A nanobody against an antibiotic biosynthesis monooxygenase

The nanobody covered a helix, a loop and a neighboring strand of an antibiotic biosynthesis monooxygenase from Acidimicrobiia bacterium. The helix offered acidic and small nonpolar side chains, while the loop and strand exposed backbone for hydrogen bonding. All structures and outcomes here are predictions from a structural model, plausible but never measured.

Target sequence: MKQIEVSEFLVTQGEMQAFTSAMQTWERLAMRDENGPEQHAVLVNDENACLVTAVTQFASAERAAAFRETGLGDELLARVSAHCDKAPVVRHYSLYYEAGPEGPDVVFGQDVHESG

Starting nanobody, numbered sequentially like the target: QVQLQESGGGLVQAGGSLRLSCAASAATLSGYYAGWYRQAPGKERAAAAAAGPGGATAAADSVKGRFTISRDNAKNTVYLQMNSLKPEDTAVYYCAASDYRRGEGAYWGQGTQVTVSS

Co-folded model of the target and the binder:
Amino acid sequence: MKQIEVSEFLVTQGEMQAFTSAMQTWERLAMRDENGPEQHAVLVNDENACLVTAVTQFASAERAAAFRETGLGDELLARVSAHCDKAPVVRHYSLYYEAGPEGPDVVFGQDVHESG
Amino acid sequence: QVQLQESGGGLVQAGGSLRLSCAASAATLSGYYAGWYRQAPGKERAAAAAAGPGGATAAADSVKGRFTISRDNAKNTVYLQMNSLKPEDTAVYYCAASDYRRGEGAYWGQGTQVTVSS
């Protein structure tokens, strides 16, 4: 079962470029790691451009745990938090299912839950 | 529930040094994110320094080379060493901690005032 980490940040006004640079530096390192995330998206809230959410997908909980042991996530958290107004919040999820706009086959097309 | 209490603030002359302490109770900070934040009059709260759960640290550009965050797990305490203090460092300083591995929100202290006179 794929693992999702959702991280919430409140970026200090005027520091979005520095926050983004730190995040993108980490992304290059993280994506090369053998247990690194397979997908990473950074969202900006439509009502407050300083509210940033990172959604990070790992192939499994085991890979996410192995990646945490590398210390790369720890370094990211310290670096990006130096550009924020509050402490980060990180939540962990198991991907239950996902659906696409193209109907039922997209809803079940990549379900690896049973192999898990 | 983590409870955080800051101490060590006060009045200091420009160029001086001060060490802030953030004592945690009700839970150990081992494995937590920890950070020091400050809010100057009329400004939004912003990070001064941050420590990741595994010990990596960073400081905001405005205080880099002058401020250092550290922790002592035996005392369950996080420190902010502030050197070469400037009047613009005058603010209320807050300690924050988050158990990022369990997805809980952040815990905050009450704040301690630092005033730097020229």

The starting design served as the current lead for the first variant, which put phenylalanine in place of Ala59 and aspartate in place of Gly105. Ala59 grazed target Ala82, while Gly105 had no steady contact. Predicted affinity was far lower. The model could not place the binder reliably, perhaps because the ring crowded the helix.

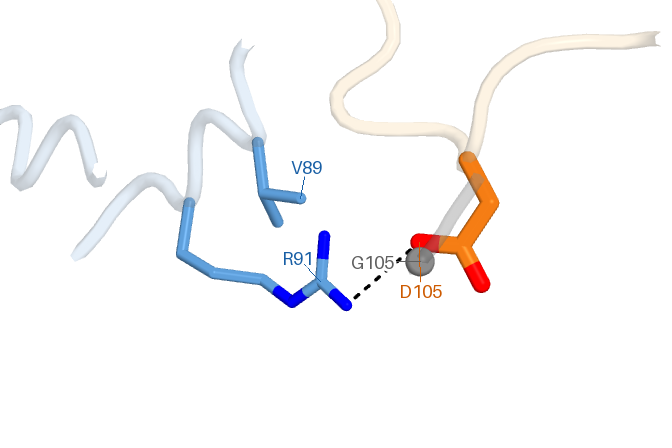
Aspartate (orange) in place of Gly105 (gray), with target Val89 and Arg91 (blue). In every panel, a dashed line is a polar contact in that particular model; some don't hold up in repeat predictions, and the text doesn't count them.

Another variant had serine in place of Pro53, arginine in place of Gly54 and glycine in place of Ala58. Pro53 rested on target Asp74, Gly54 hydrogen-bonded to it through the backbone, and Ala58 brushed the helix. The predicted effect was strongly negative, with no dependable pose. Moving proline and glycine out of their positions may have reshaped CDR2.

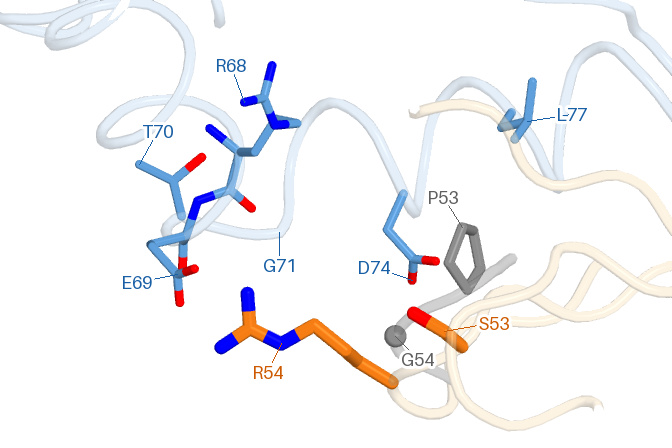
Serine in place of Pro53 and arginine in place of Gly54, overlaid on the earlier pose near target Asp74 and Leu77.

Arginine in place of Gly54, the partner of target Asp74, was next paired with proline in place of Gly105, which lacked steady contacts. This was expected to reduce affinity sharply, and the pose was uncertain. Arginine can pair with aspartate, but this loop may have needed glycine's freedom to bend.

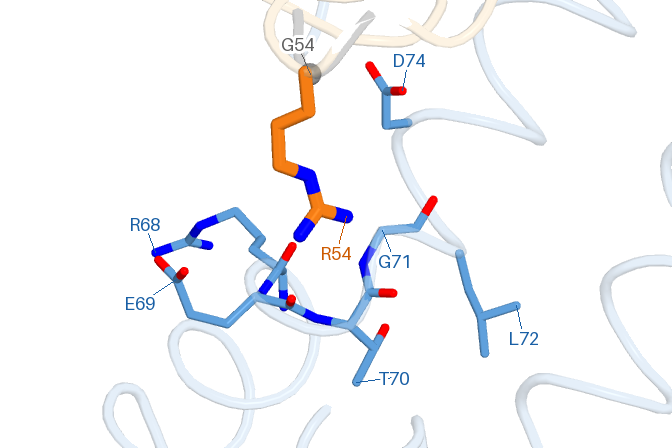
Arginine in place of Gly54, overlaid on the earlier pose near target Arg68 and Asp74.

Proline in place of Gly55 came with tyrosine in place of Arg101. Gly55 had no lasting contact, and Arg101 made a backbone hydrogen bond with target His92. The pair was predicted to be advantageous and became the current lead. Tyr101 lay against target Arg68, although the His92 bond and one from binder Gly103 to target Arg91 were lost. Rings stack well on arginine, but Pro55 may also have helped by stiffening CDR2.

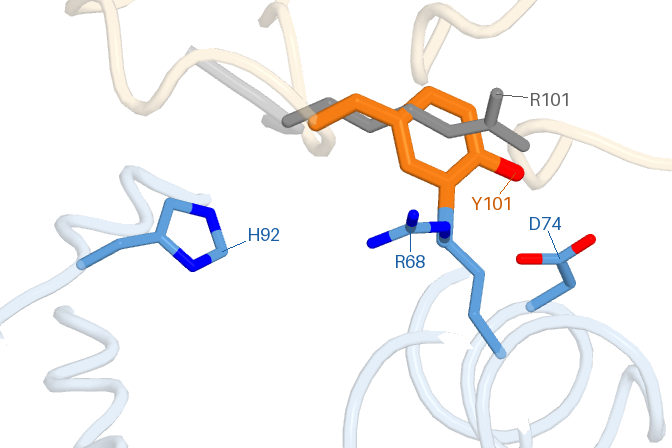
Tyrosine in place of Arg101, with target Arg68, Asp74 and His92.

The next variant carried tryptophan in place of Ala59, which skimmed target Ala82, and valine in place of Tyr100, which lay on target Leu77 and Val90. Predicted affinity fell steeply, and no reliable pose emerged. Valine may have been too short to span that nonpolar patch, or tryptophan too large for its site.

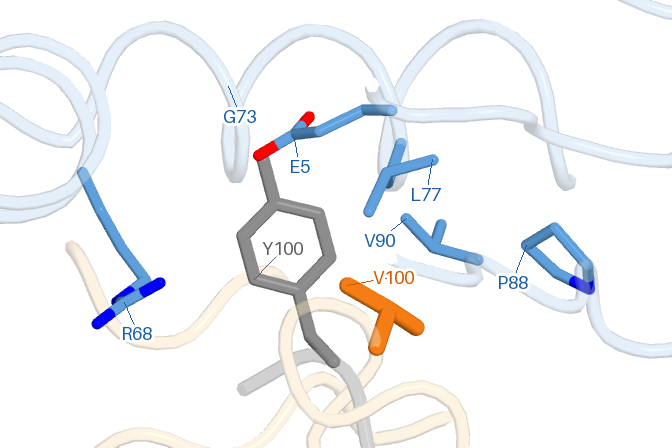
Valine in place of Tyr100, with target Leu77, Pro88 and Val90.

Methionine in place of Gly52 was combined with asparagine in place of Tyr101. Gly52 lightly touched target Asp74 and Ala78, and Tyr101 leaned on target Arg68. The combination was predicted to be very damaging. Met52 settled on target Asp74, Leu77 and Ala78, but binder Ala50 and Pro53 lost helix contacts, and Asn101 only grazed target His92. The losses apparently outweighed the new packing.

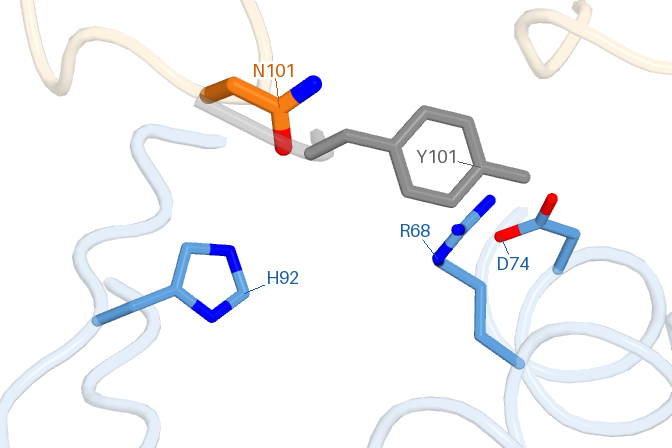
Asparagine in place of Tyr101, with target Arg68, Asp74 and His92.

Asparagine in place of Tyr101, again removing the ring beside target Arg68, then accompanied leucine in place of Tyr32, which had no steady contact. These were predicted to be tolerated, leaving the current lead unchanged. Asn101 hydrogen-bonded to target His92, and binder Tyr100 and Gly103 paired with the backbone of target Val90, possibly offsetting the lost packing.

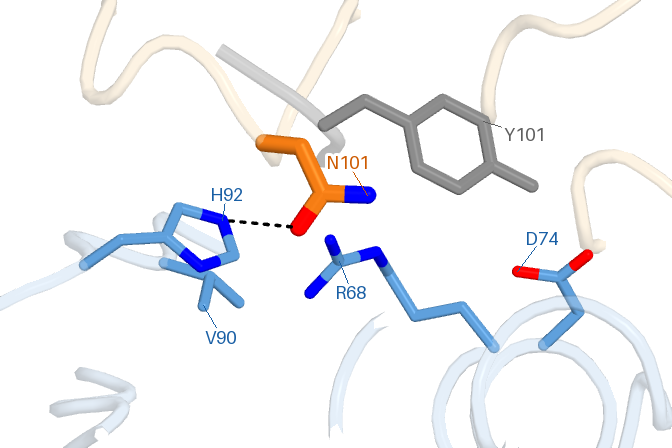
Asparagine in place of Tyr101, with target Arg68, Val90 and His92.

A further variant had arginine in place of both Pro53 and Ala56, and phenylalanine in place of Gly103. Pro53 contacted target Asp74 and Leu77, Ala56 contacted target Glu75, and Gly103 skirted the strand. The predicted effect was heavily negative, without a trustworthy pose. Added bulk may have overridden any attraction to the acidic helix.

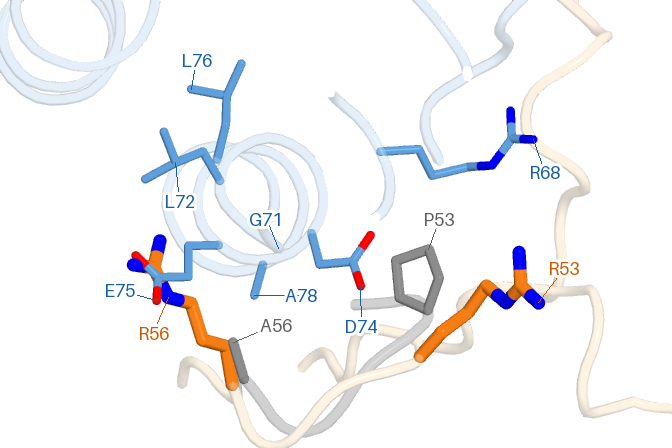
Arginine in place of Pro53 and Ala56, overlaid on the earlier pose near target Asp74 and Glu75.

Isoleucine in place of Ala56 came with asparagine in place of Ala96 and leucine in place of Ser98. The original residues sat against target Glu75 and brushed Ala87 and Pro88, respectively. Together the replacements were expected to reduce affinity greatly. The pose was unresolved, perhaps because each brought a larger side chain into limited space.

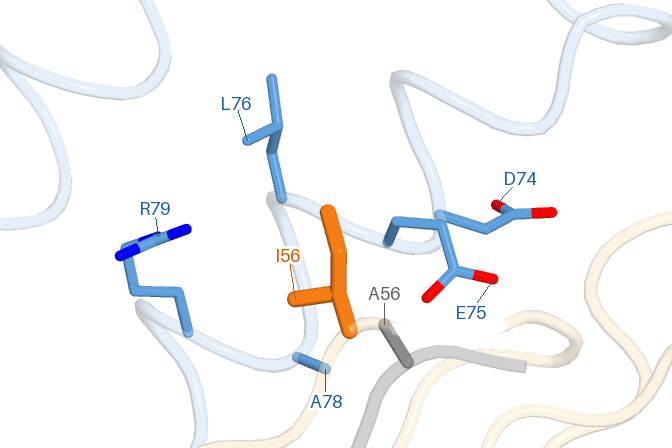
Isoleucine in place of Ala56, with target Asp74, Glu75 and Ala78.

Then came asparagine in place of Thr28, leucine in place of Gly52 and serine in place of Thr57. Thr28 had no steady contact, while the others lightly met the helix around target Ala78. Predicted affinity was much lower, with no secure placement. Branched leucine may have fitted poorly, though the contacts did not establish a cause.

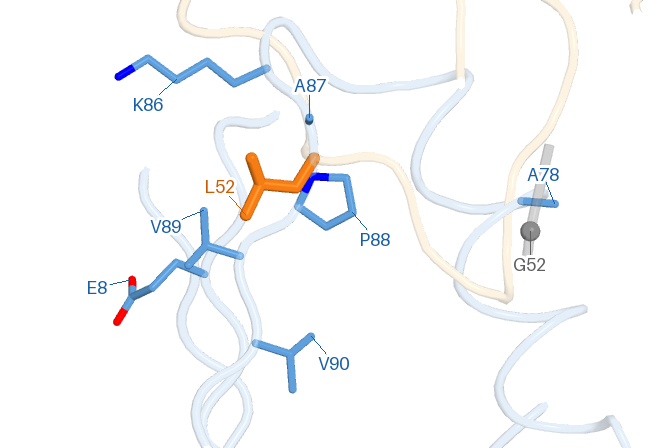
Leucine in place of Gly52, overlaid on the earlier pose near target Ala78 and Pro88.

In CDR3, one variant put phenylalanine in place of Tyr100, asparagine in place of Gly103 and valine in place of Ala106. Tyr100 covered target Leu77 and Val90, while Gly103 grazed the strand and Ala106 grazed target Ala87. The set was predicted to be highly damaging. Phe100 kept that packing and added target Pro88, and Val106 pressed on target Ala87, but binder Ala50 and Pro53 each lost a helix contact. Gains in CDR3 may have come at CDR2's expense.

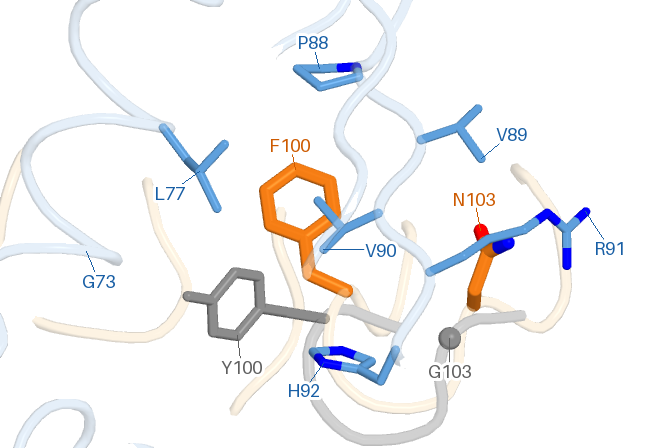
Phenylalanine in place of Tyr100 and asparagine in place of Gly103, with target Leu77, Pro88 and Val90.

Tyrosine in place of Ala56, which touched target Glu75, was paired with methionine in place of Gly103, which bordered target Val90 to His92. The predicted effect was severely negative, and the pose was indeterminate. Both positions may have lain too close to the target for large side chains.

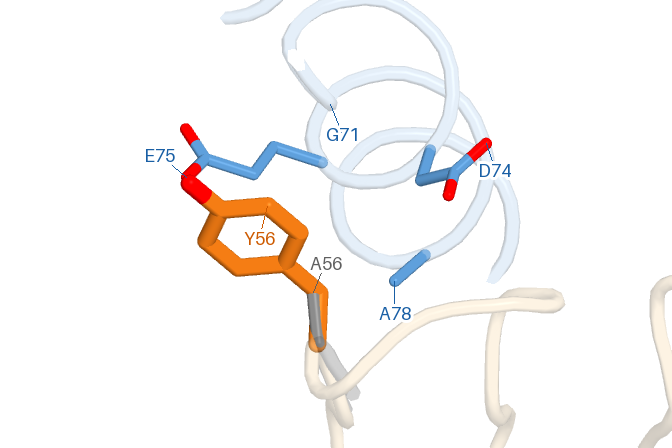
Tyrosine in place of Ala56, overlaid on the earlier pose near target Asp74 and Glu75.

Alanine in place of Gly54 was tried with arginine in place of Gly105. Gly54 had bonded to target Asp74, whereas Gly105 had no regular partner. Predicted affinity dropped a long way, with no convincing pose. Even a methyl group might disturb a glycine-dependent turn, although Arg105 could equally have been responsible.

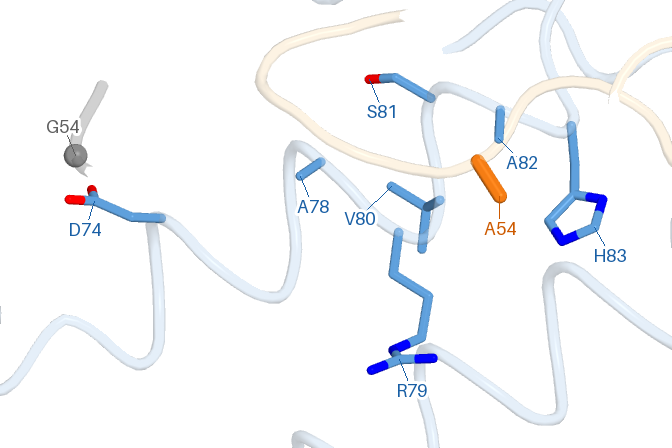
Alanine in place of Gly54, overlaid on the earlier pose near target Asp74 and Ala78.

Leucine in place of Tyr32 and methionine in place of Gly52 were joined by arginine in place of Tyr101. Tyr32 lacked steady contacts, Gly52 skimmed the helix, and Tyr101 rested on target Arg68. This was expected to enhance affinity, and all three carried into the current lead. Met52 covered target Asp74, Leu77 and Ala78. The restored Arg101 formed a salt bridge with target Asp74 and a backbone bond with His92, despite the like charge of nearby Arg68. Since Met52 had fared poorly alongside Tyr32 and Asn101, its value probably depended on the accompanying residues.

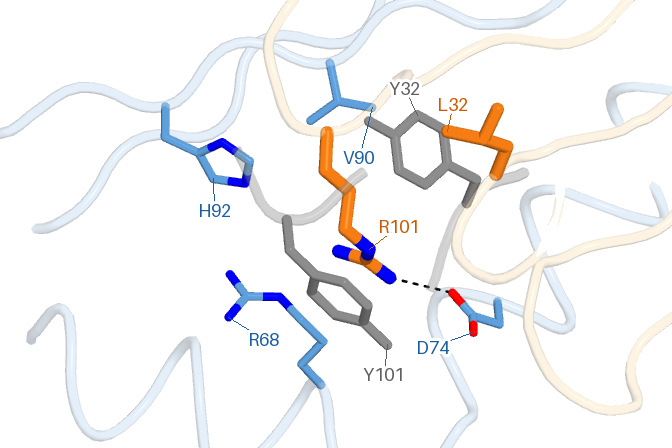
Arginine in place of Tyr101 and leucine in place of Tyr32, with target Arg68, Asp74 and His92.

Isoleucine in place of Ala50 accompanied asparagine in place of Gly105. By then, Ala50 only brushed target Ala78 and Ser81, and Gly105 grazed target Val89. Predicted affinity was higher, and this variant became the current lead. Ile50 packed against both helix residues, and binder Arg45 gained a bond to the backbone of target Asp85. Asn105 stayed peripheral, so filling a gap with isoleucine was the likelier, though unisolated, cause.

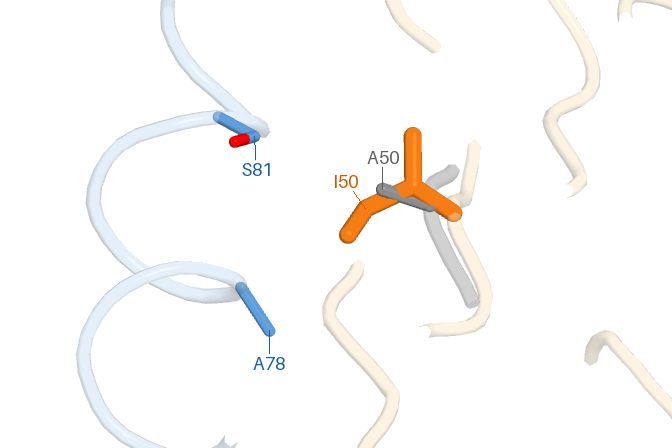
Isoleucine in place of Ala50, with target Ala78 and Ser81.

Phenylalanine in place of Tyr33 came with leucine in place of Arg102. Tyr33 lay on target Ala87 and Pro88, and Arg102 just reached target Val90. The pair was predicted to be deeply damaging, and the binder had no reliable placement. The contacts did not explain why losing a hydroxyl and a peripheral charge cost so much.

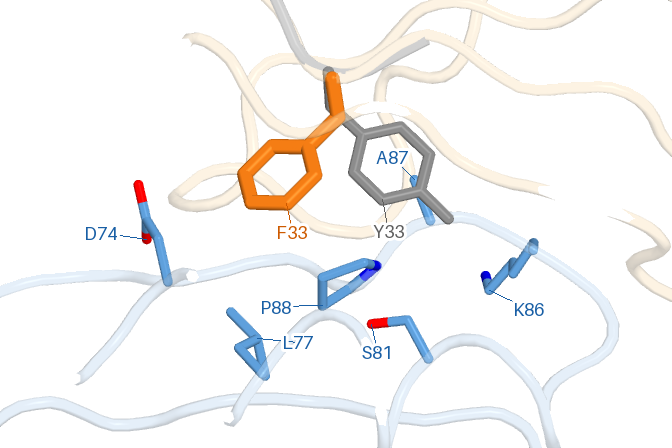
Phenylalanine in place of Tyr33, overlaid on the earlier pose near target Ala87 and Pro88.

The best design overall carried Leu32, Ile50, Met52, Pro55 and Asn105. Its interface was confidently modelled, and its predicted affinity was far higher than at the start.

Final nanobody: QVQLQESGGGLVQAGGSLRLSCAASAATLSGLYAGWYRQAPGKERAAAAIAMPGPATAAADSVKGRFTISRDNAKNTVYLQMNSLKPEDTAVYYCAASDYRRGENAYWGQGTQVTVSS

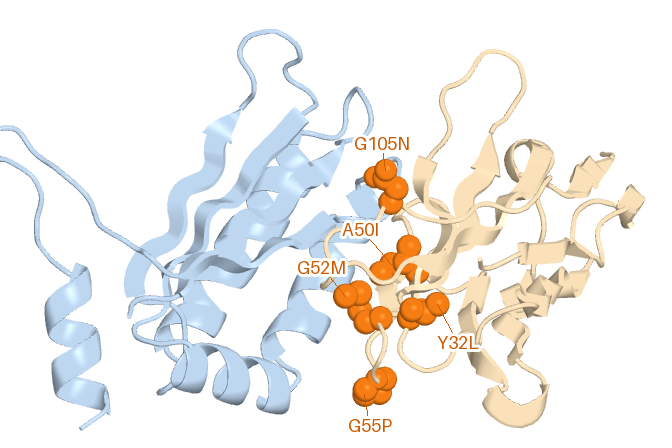
The final complex, with the target pale blue, the binder pale orange and side chains differing from the start as orange spheres.

Against the target's helix, the predictions favored nonpolar binder side chains: Ile50 on Ala78 and Ser81, and Met52 on Leu77 and Ala78, the latter together with Leu32 and Arg101. Binder Tyr100 spanned target Leu77, Pro88 and Val90 and hydrogen-bonded to Asp74, while binder Arg101 formed salt bridges with target Glu5 and Asp74. Binder Tyr33, Tyr37 and Trp108 supplied rings against the target loop from Asp85 to Pro88, and binder Ala47 and Gly103 paired with the backbone of target Cys84 and Val90.

The predictions also favored keeping binder Pro53 and Gly54, avoiding larger side chains at Ala56, Ala59 and Gly103, and retaining the tyrosines at 33 and 100. Those positions were only ever changed alongside others, so each caution remained an inference.